Interviewer: The target is a bacterial carrier domain-containing protein, possibly just one domain of it: MGTEDKRVLELVAKVARKDVAAVSPDLRIAEDLGVKSVGRIELAALLEDELGVEIGNFEMRKPKTVREVIGLVNSKL

The starting binder is a nanobody: QVQLQQSGGGLVQAGGSLRLSCAASGRTGSITLVGWFRQAPGKEREFVGGIDTILDTTTYADSVRGRFTISRDDAKATVYLQMNSLKPEDTAVYYCATSNTGTVSSIDDDNGIWGQGTQVTVSS

Folding the sequences together gives this model.
Amino acid sequence: MGTEDKRVLELVAKVARKDVAAVSPDLRIAEDLGVKSVGRIELAALLEDELGVEIGNFEMRKPKTVREVIGLVNSKL
Amino acid sequence: QVQLQQSGGGLVQAGGSLRLSCAASGRTGSITLVGWFRQAPGKEREFVGGIDTILDTTTYADSVRGRFTISRDDAKATVYLQMNSLKPEDTAVYYCATSNTGTVSSIDDDNGIWGQGTQVTVSS
Repeated sequence: MGTEDKRVLELVAKVARKDVAAVSPDLRIAEDLGVKSVGRIELAALLEDELGVEIGNFEMRKPKTVREVIGLVNSKL
Repeated sequence: QVQLQQSGGGLVQAGGSLRLSCAASGRTGSITLVGWFRQAPGKEREFVGGIDTILDTTTYADSVRGRFTISRDDAKATVYLQMNSLKPEDTAVYYCATSNTGTVSSIDDDNGIWGQGTQVTVSS
């Protein structure tokens, strides 16, 4: 697990309003977790604030799964 | 971006062992799946085994289960394929690949970053 993977999972869980234990890398952001346009904006802001990364609006719309969000964040650390 | 450098192949007698290495450079923190594949002459490339670095799980093709083991050294950004009890039918060019989408067995030319390949030849 990458250095910040656990924190990314926690932030995804927070936005999705789910227990972090229920958030798997293979889950789809919209279809499985219910995180859509407004939630993706919120997630990007939390990731930027807590991890010090910069995520563009177009970048945060591309990940389909939690794994892809983790990969995006880790590419910027 | 990530680059993969492979090493460790060669010629070995049946029943022998080899360890292949797949060393990543660049933004290695972004790697979440690493798979091993092989391609024998005249055959399609096939999945051998892989590791999911988020779930910390390994998966193996039936043909190598019990003989091959995947491990990693995070400090060196390197994944290893330990091949034991080698058979002539294991002869192939072995590739490592990484992806952040799909499953480790579904890594392909479109979604993956691939190493250069390492020849393994098992003589009888």

How does it sit?

Designer: All structures and outcomes here are predictions, with no binding measured. Numbering runs sequentially along each chain, not by an antibody scheme.

In CDR1, the binder's Arg27 hydrogen-bonds to the backbone of target Ser75, Gly29 uses its backbone to bond to target Asn74, and Ser30 and Leu33 rest against target Ser75 and Arg67, respectively. In CDR2, Asp52 forms a salt bridge with target Arg67, near the like-charged target Asp26. Thr53 pairs its backbone with that of target Met1, Ile54 lies against target Pro25, Arg67 and Ile70, and Leu55 also meets Pro25. From CDR3, Thr101 touches and hydrogen-bonds to target Glu68.

Interviewer: The binder's Leu33 leans on Arg67, in a target helix. What does p.Leu33Gln do?

Designer: Computed binding goes up sharply, and this mutant becomes the reference, the design to beat. Gln33 still lies against Arg67 and adds a hydrogen bond, probably because its amide suits the charged guanidinium group as leucine cannot. Binder residues Thr28, Gly29 and Thr32 also gain backbone hydrogen bonds to target Met1, Gly2 and Arg67, respectively. Asp52 eases away from target Asp26, while Thr101 loses its packing against target Glu68.

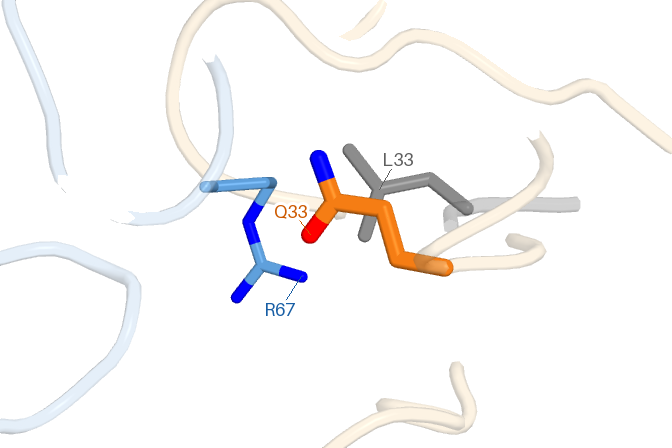
The p.Leu33Gln substitution beside target Arg67, with the old side chain gray, the new one orange and target residues blue. Dashes in these pictures mark polar contacts in a single prediction; the text follows the consensus of the predictions, so the two can differ.

Interviewer: What about p.Gly29Ser + p.Leu55Val + p.Asn100Gln? Gly29 bonds through its backbone to target Gly2 and Asn74, Leu55 meets target Pro25, and Asn100 in CDR3 grazes target Arg67, Glu68 and Gly71.

Designer: Computed binding goes up, so all three carry forward in the new reference. Ser29 keeps only the Asn74 bond, Val55 still meets Pro25, and Gln100 stays peripheral. The binder's Ile31 now nestles against target Met1 with a backbone hydrogen bond, and Thr101 regains its packing on Glu68, though Ile54 loses contact with target Leu9. A better hold on the target's N-terminus may help, but no single substitution can be credited.

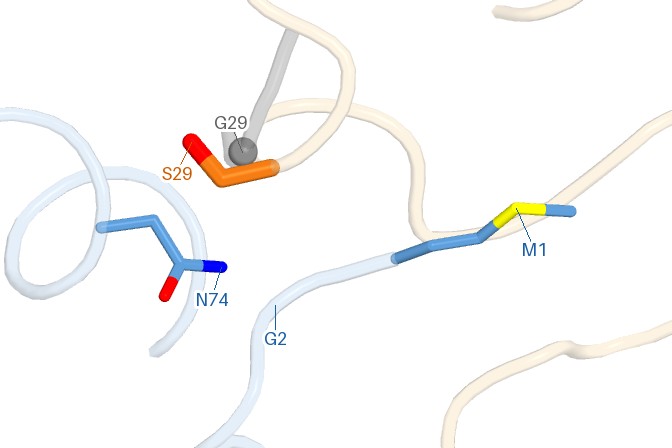
The p.Gly29Ser substitution with target Met1, Gly2 and Asn74.

Interviewer: In this reference, Asp52 touches target Pro25 and pairs with Arg67, with Asp26 close again. How does p.Asp52Tyr fare?

Designer: It sends computed binding far down, and the reference stands. No reliable pose emerges. Tyrosine cannot form the salt bridge, and its ring may crowd the site.

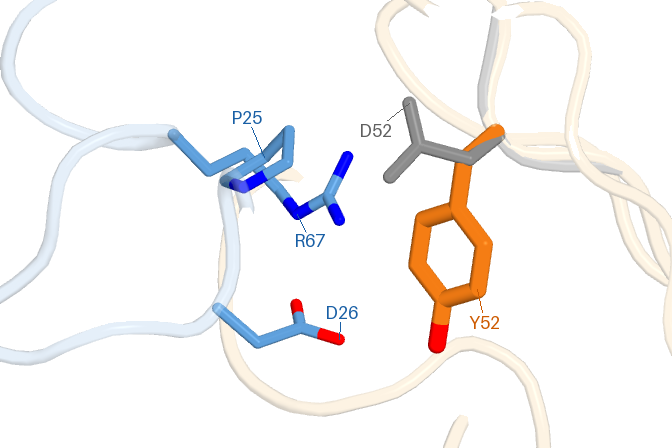
The p.Asp52Tyr substitution laid onto the reference pose, with target Pro25, Asp26 and Arg67.

Interviewer: Take p.Ser29Leu + p.Ile31Leu + p.Thr32Asp, all in CDR1. Ser29 bonds to target Asn74, Ile31 holds target Met1, and Thr32 lies against target Arg67, bonding through both backbone and side chain.

Designer: Computed binding goes down steeply, so none is kept. The binder's placement becomes uncertain. An aspartate near Arg67 sounds attractive, but the loop may depend more on threonine's shape and hydroxyl. Either leucine could equally be responsible.

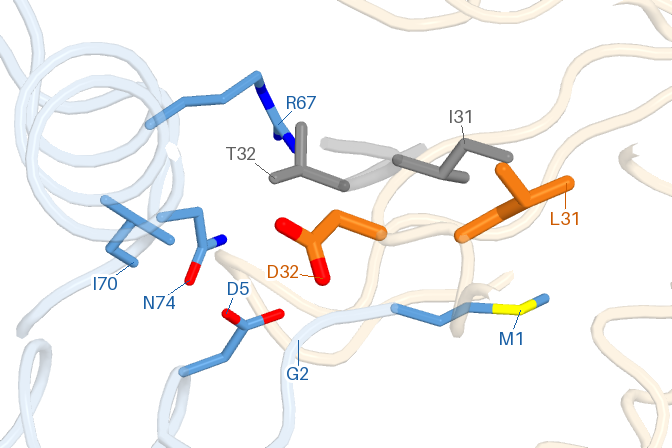
The p.Thr32Asp and p.Ile31Leu substitutions laid onto the reference pose, with target residues including Met1, Arg67 and Asn74.

Interviewer: And p.Thr32Asn + p.Gln33Leu + p.Thr101Ser? Thr32 and Gln33 both bond to target Arg67, while Thr101 rests on target Glu68.

Designer: The reference stays, as computed binding goes down a long way. There is no dependable pose to inspect. Leucine gives up the amide that helped at position 33, a plausible contributor, but the threonine replacements are not tested separately.

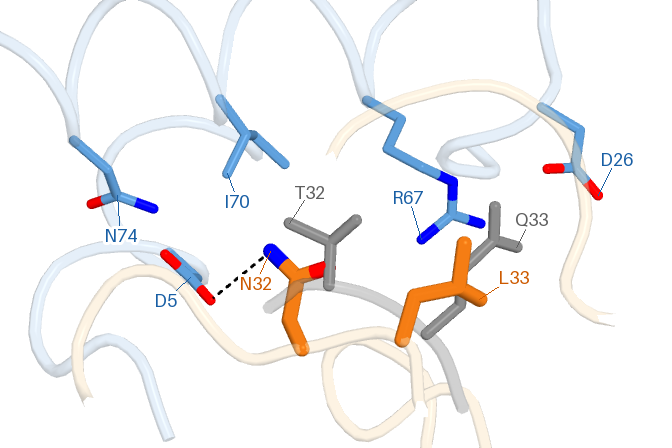
The p.Thr32Asn and p.Gln33Leu substitutions, with target residues including Asp26, Arg67 and Ile70.

Interviewer: What happens with p.Asp52Glu, at the binder's salt bridge to target Arg67?

Designer: Computed binding goes down heavily, and Asp52 stays. The complex has no trustworthy pose even though the negative charge is preserved. Charge alone therefore seems insufficient: the extra methylene may misplace the carboxylate between target Pro25 and Arg67.

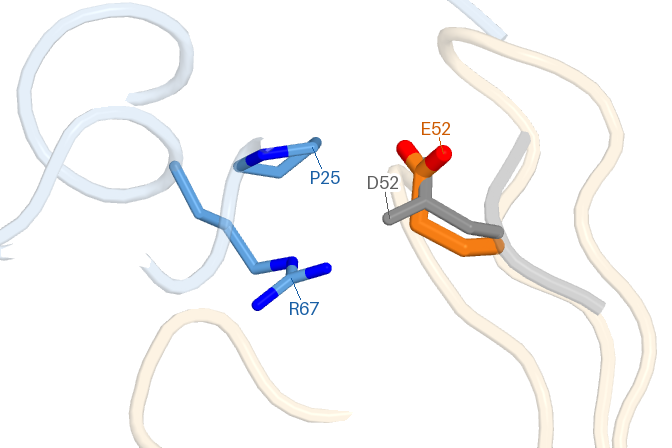
The p.Asp52Glu substitution with target Pro25 and Arg67.

Interviewer: Ser99 in CDR3 only brushes target Arg67. What comes of p.Ser99Ala?

Designer: Computed binding is essentially unchanged, and the reference keeps serine. Alanine makes the same glancing contact, suggesting the hydroxyl contributes little.

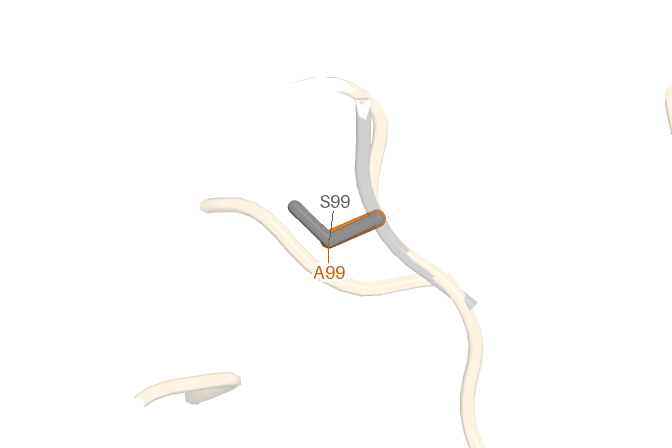
The p.Ser99Ala substitution, with no target residue close enough to draw.

Interviewer: Consider p.Gln33Leu + p.Asp109Pro + p.Asp110Ser. Gln33 bonds to target Arg67, while the two CDR3 aspartates have no lasting target contact.

Designer: Down goes computed binding, by a wide margin, and the mutant is dropped. Leu33 lies against Arg67 without the hydrogen bond, and Pro109 and Ser110 make no consistent contact. That fits the earlier gain from glutamine, although the other substitutions could also alter CDR3's shape.

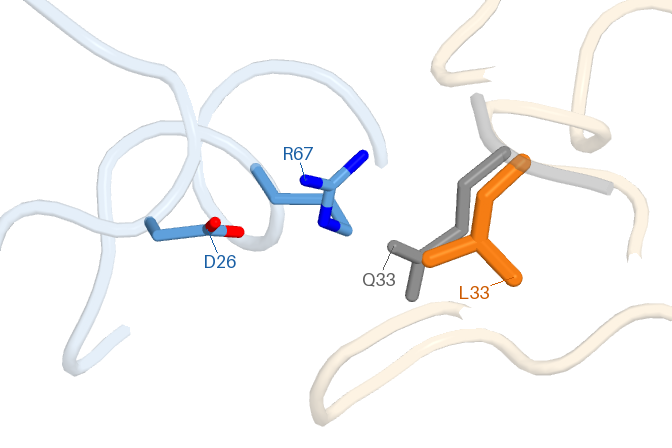
The p.Gln33Leu substitution with target Asp26 and Arg67.

Interviewer: How about p.Asp52Gly, removing the side chain that pairs with target Arg67 and sits near target Asp26?

Designer: Computed binding goes far down, leaving the reference in place. No convincing pose is found. Any relief from repulsion by Asp26 is apparently outweighed by losing the salt bridge and Pro25 contact, or by a floppier loop.

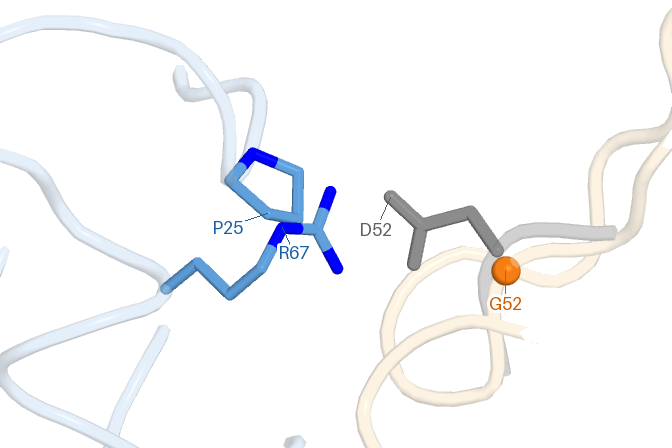
The p.Asp52Gly substitution laid onto the reference pose, with target Pro25 and Arg67.

Interviewer: Ile31 lies against target Met1, and their backbones share a hydrogen bond. What does p.Ile31Val give?

Designer: With valine, computed binding goes up, making this the reference. Val31 keeps both interactions, and the binder's Ser29 now also presses against target Asn74. Valine retains isoleucine's branching near the backbone with one carbon fewer, which may let CDR1 settle more closely.

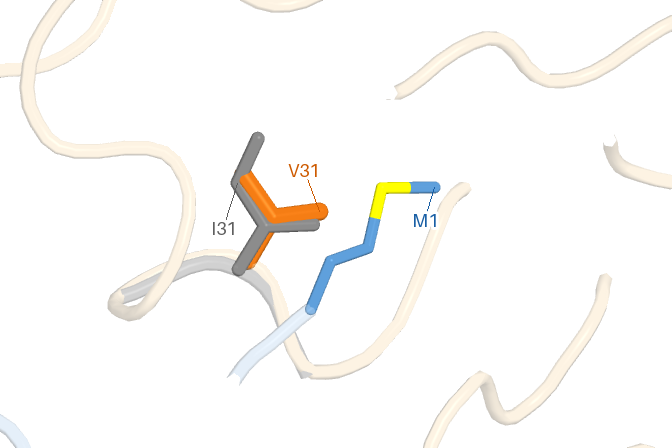
The p.Ile31Val substitution with target Met1.

Interviewer: On that background, what about p.Asp52Thr? The aspartate still touches target Pro25 and pairs with Arg67.

Designer: The reference holds, because computed binding goes down sharply. The pose cannot be assigned with confidence. Threonine is small and polar, but a neutral hydroxyl probably cannot stand in for the carboxylate.

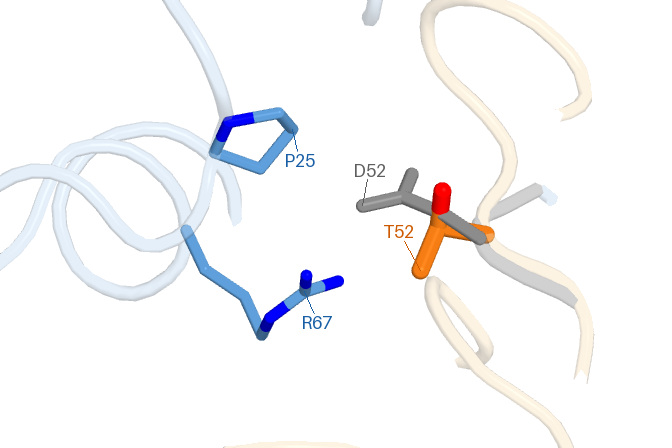
The p.Asp52Thr substitution laid onto the reference pose, with target Pro25 and Arg67.

Interviewer: Then p.Thr32Tyr + p.Asp52Ser + p.Gln100Asn? Thr32 and Asp52 engage target Arg67, and Gln100 skims target Arg67, Glu68 and Gly71.

Designer: Together they send computed binding steeply down, and none carries forward. No reliable pose remains. Losing the aspartate could be enough, given the single substitutions there, so this says little about the tyrosine or asparagine.

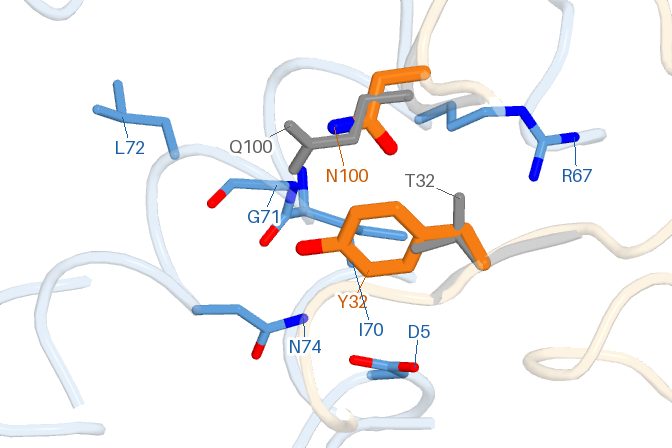
The p.Thr32Tyr and p.Gln100Asn substitutions laid onto the reference pose, with target residues including Arg67, Ile70 and Gly71.

Interviewer: What of p.Arg27Pro + p.Asp52Glu + p.Thr53Ala? Arg27 now bonds to the backbone of target Asn74, Asp52 pairs with target Arg67, and Thr53 touches target Met1.

Designer: Computed binding goes down greatly, so the reference is unchanged. The arrangement of the complex is uncertain. Proline cannot donate arginine's hydrogen bond and alanine offers less surface, but glutamate alone already produced a large drop.

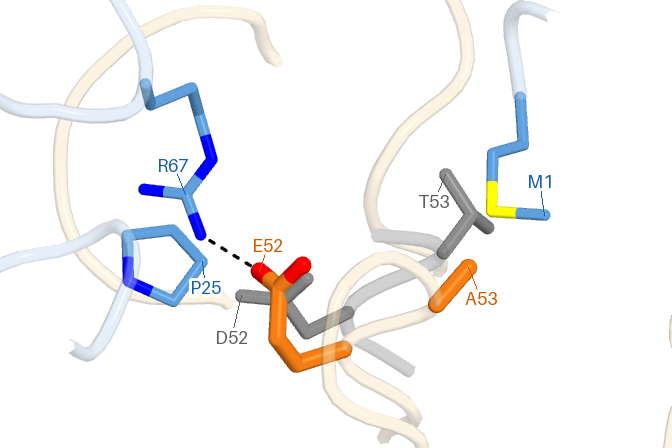
The p.Asp52Glu and p.Thr53Ala substitutions with target Met1, Pro25 and Arg67.

Interviewer: Gly102 in CDR3 lightly touches target Asp26 and Arg67. How does p.Gly102Asp turn out?

Designer: Computed binding goes down, though less drastically, and glycine stays. Asp102 finds no stable partner, while the binder's Val31 and Asp52 lose their packing against target Met1 and Pro25, respectively. Repulsion from Asp26 or the loss of glycine's flexibility might shift the binder; the contacts don't say which.

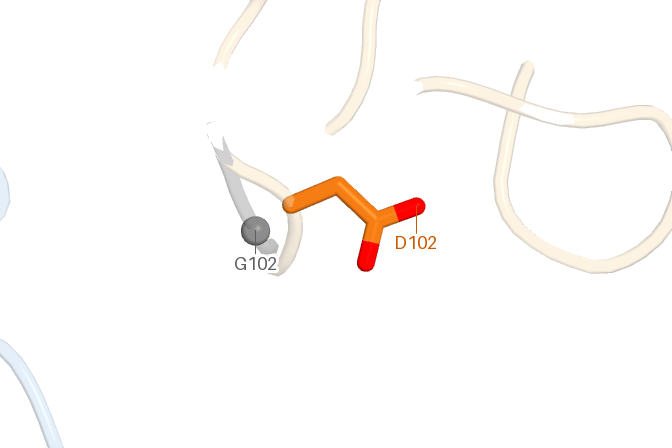
The p.Gly102Asp substitution, with no target residue near enough to show.

Interviewer: And p.Val31Ile + p.Thr32His + p.Asp52Asn? Val31 holds target Met1, and the other two engage target Arg67.

Designer: By a large margin, computed binding goes down, and the mutant is set aside. It has no credible pose. Asparagine resembles aspartate in size but lacks its charge, a likely cost. However, isoleucine also reverses an earlier gain, and histidine's effect is unknown.

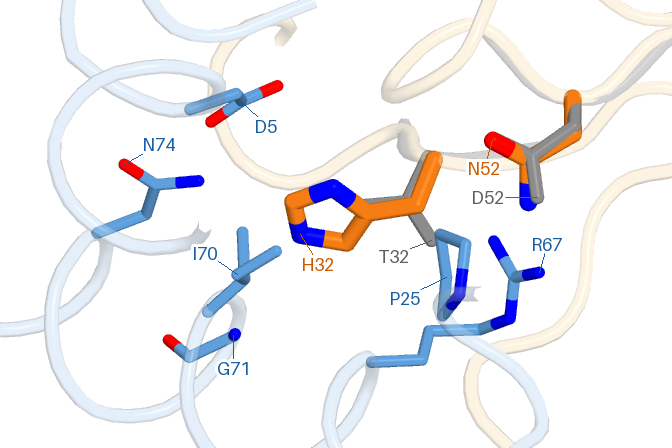
The p.Thr32His and p.Asp52Asn substitutions laid onto the reference pose, with target residues including Pro25, Arg67 and Asn74.

Interviewer: What about p.Val31Ala + p.Ser99Thr + p.Gln100Phe? Val31 lies against target Met1, while Ser99 and Gln100 only graze the helix carrying target Arg67.

Designer: Computed binding goes a long way down, and the reference remains. The binder cannot be placed reliably. Alanine may be too small to cover Met1, or the bulkier CDR3 residues may crowd the helix, but these effects cannot be separated.

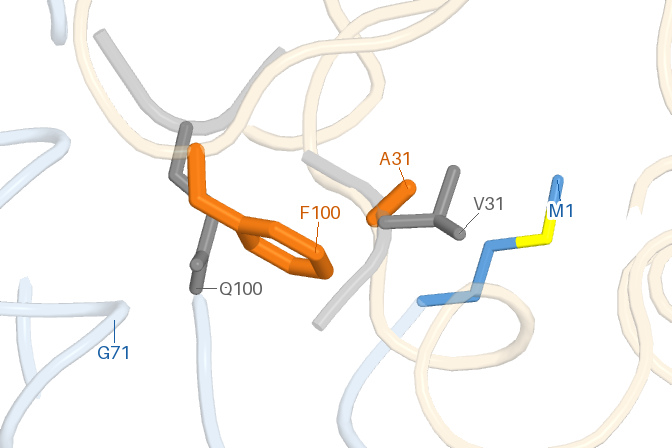
The p.Gln100Phe and p.Val31Ala substitutions laid onto the reference pose, with target Met1 and Gly71.

Interviewer: Which design is best overall?

Designer: The one carrying p.Gly29Ser + p.Ile31Val + p.Leu33Gln + p.Leu55Val + p.Asn100Gln. Its computed binding is far above the start, and its interface is confidently predicted.

Its sequence is: QVQLQQSGGGLVQAGGSLRLSCAASGRTSSVTQVGWFRQAPGKEREFVGGIDTIVDTTTYADSVRGRFTISRDDAKATVYLQMNSLKPEDTAVYYCATSQTGTVSSIDDDNGIWGQGTQVTVSS

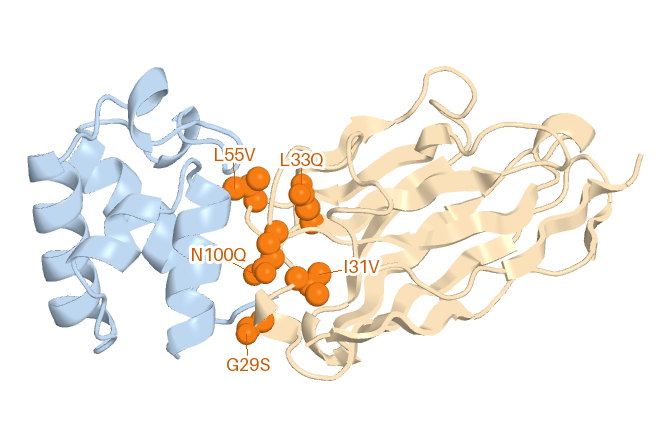
The whole final complex, with the target pale blue, the binder pale orange and side chains that differ from the start as orange spheres.

Interviewer: So what does this target want from a binder?

Designer: The predictions favor surrounding target Arg67 with well-placed polar partners: a short carboxylate at binder position 52, glutamine's amide at 33, and threonine at 32, though that threonine is never replaced alone.

They also favor compact hydrophobic contacts. Against target Met1, the binder's Val31 does better than isoleucine, with support from Thr28's backbone and Thr53. The binder's Ile54 and Val55 cover target Pro25, with Ile54 also reaching target Asp5 and Ile70. At the edges, binder Arg27 and Ser29 hold target Asn74, and Thr101 rests on target Glu68, although their individual importance is untested.

Binder position 99 tolerates serine or alanine. The predictions argue against returning to leucine at 33, putting aspartate at 102 and, most consistently, replacing Asp52, even with a residue of the same charge.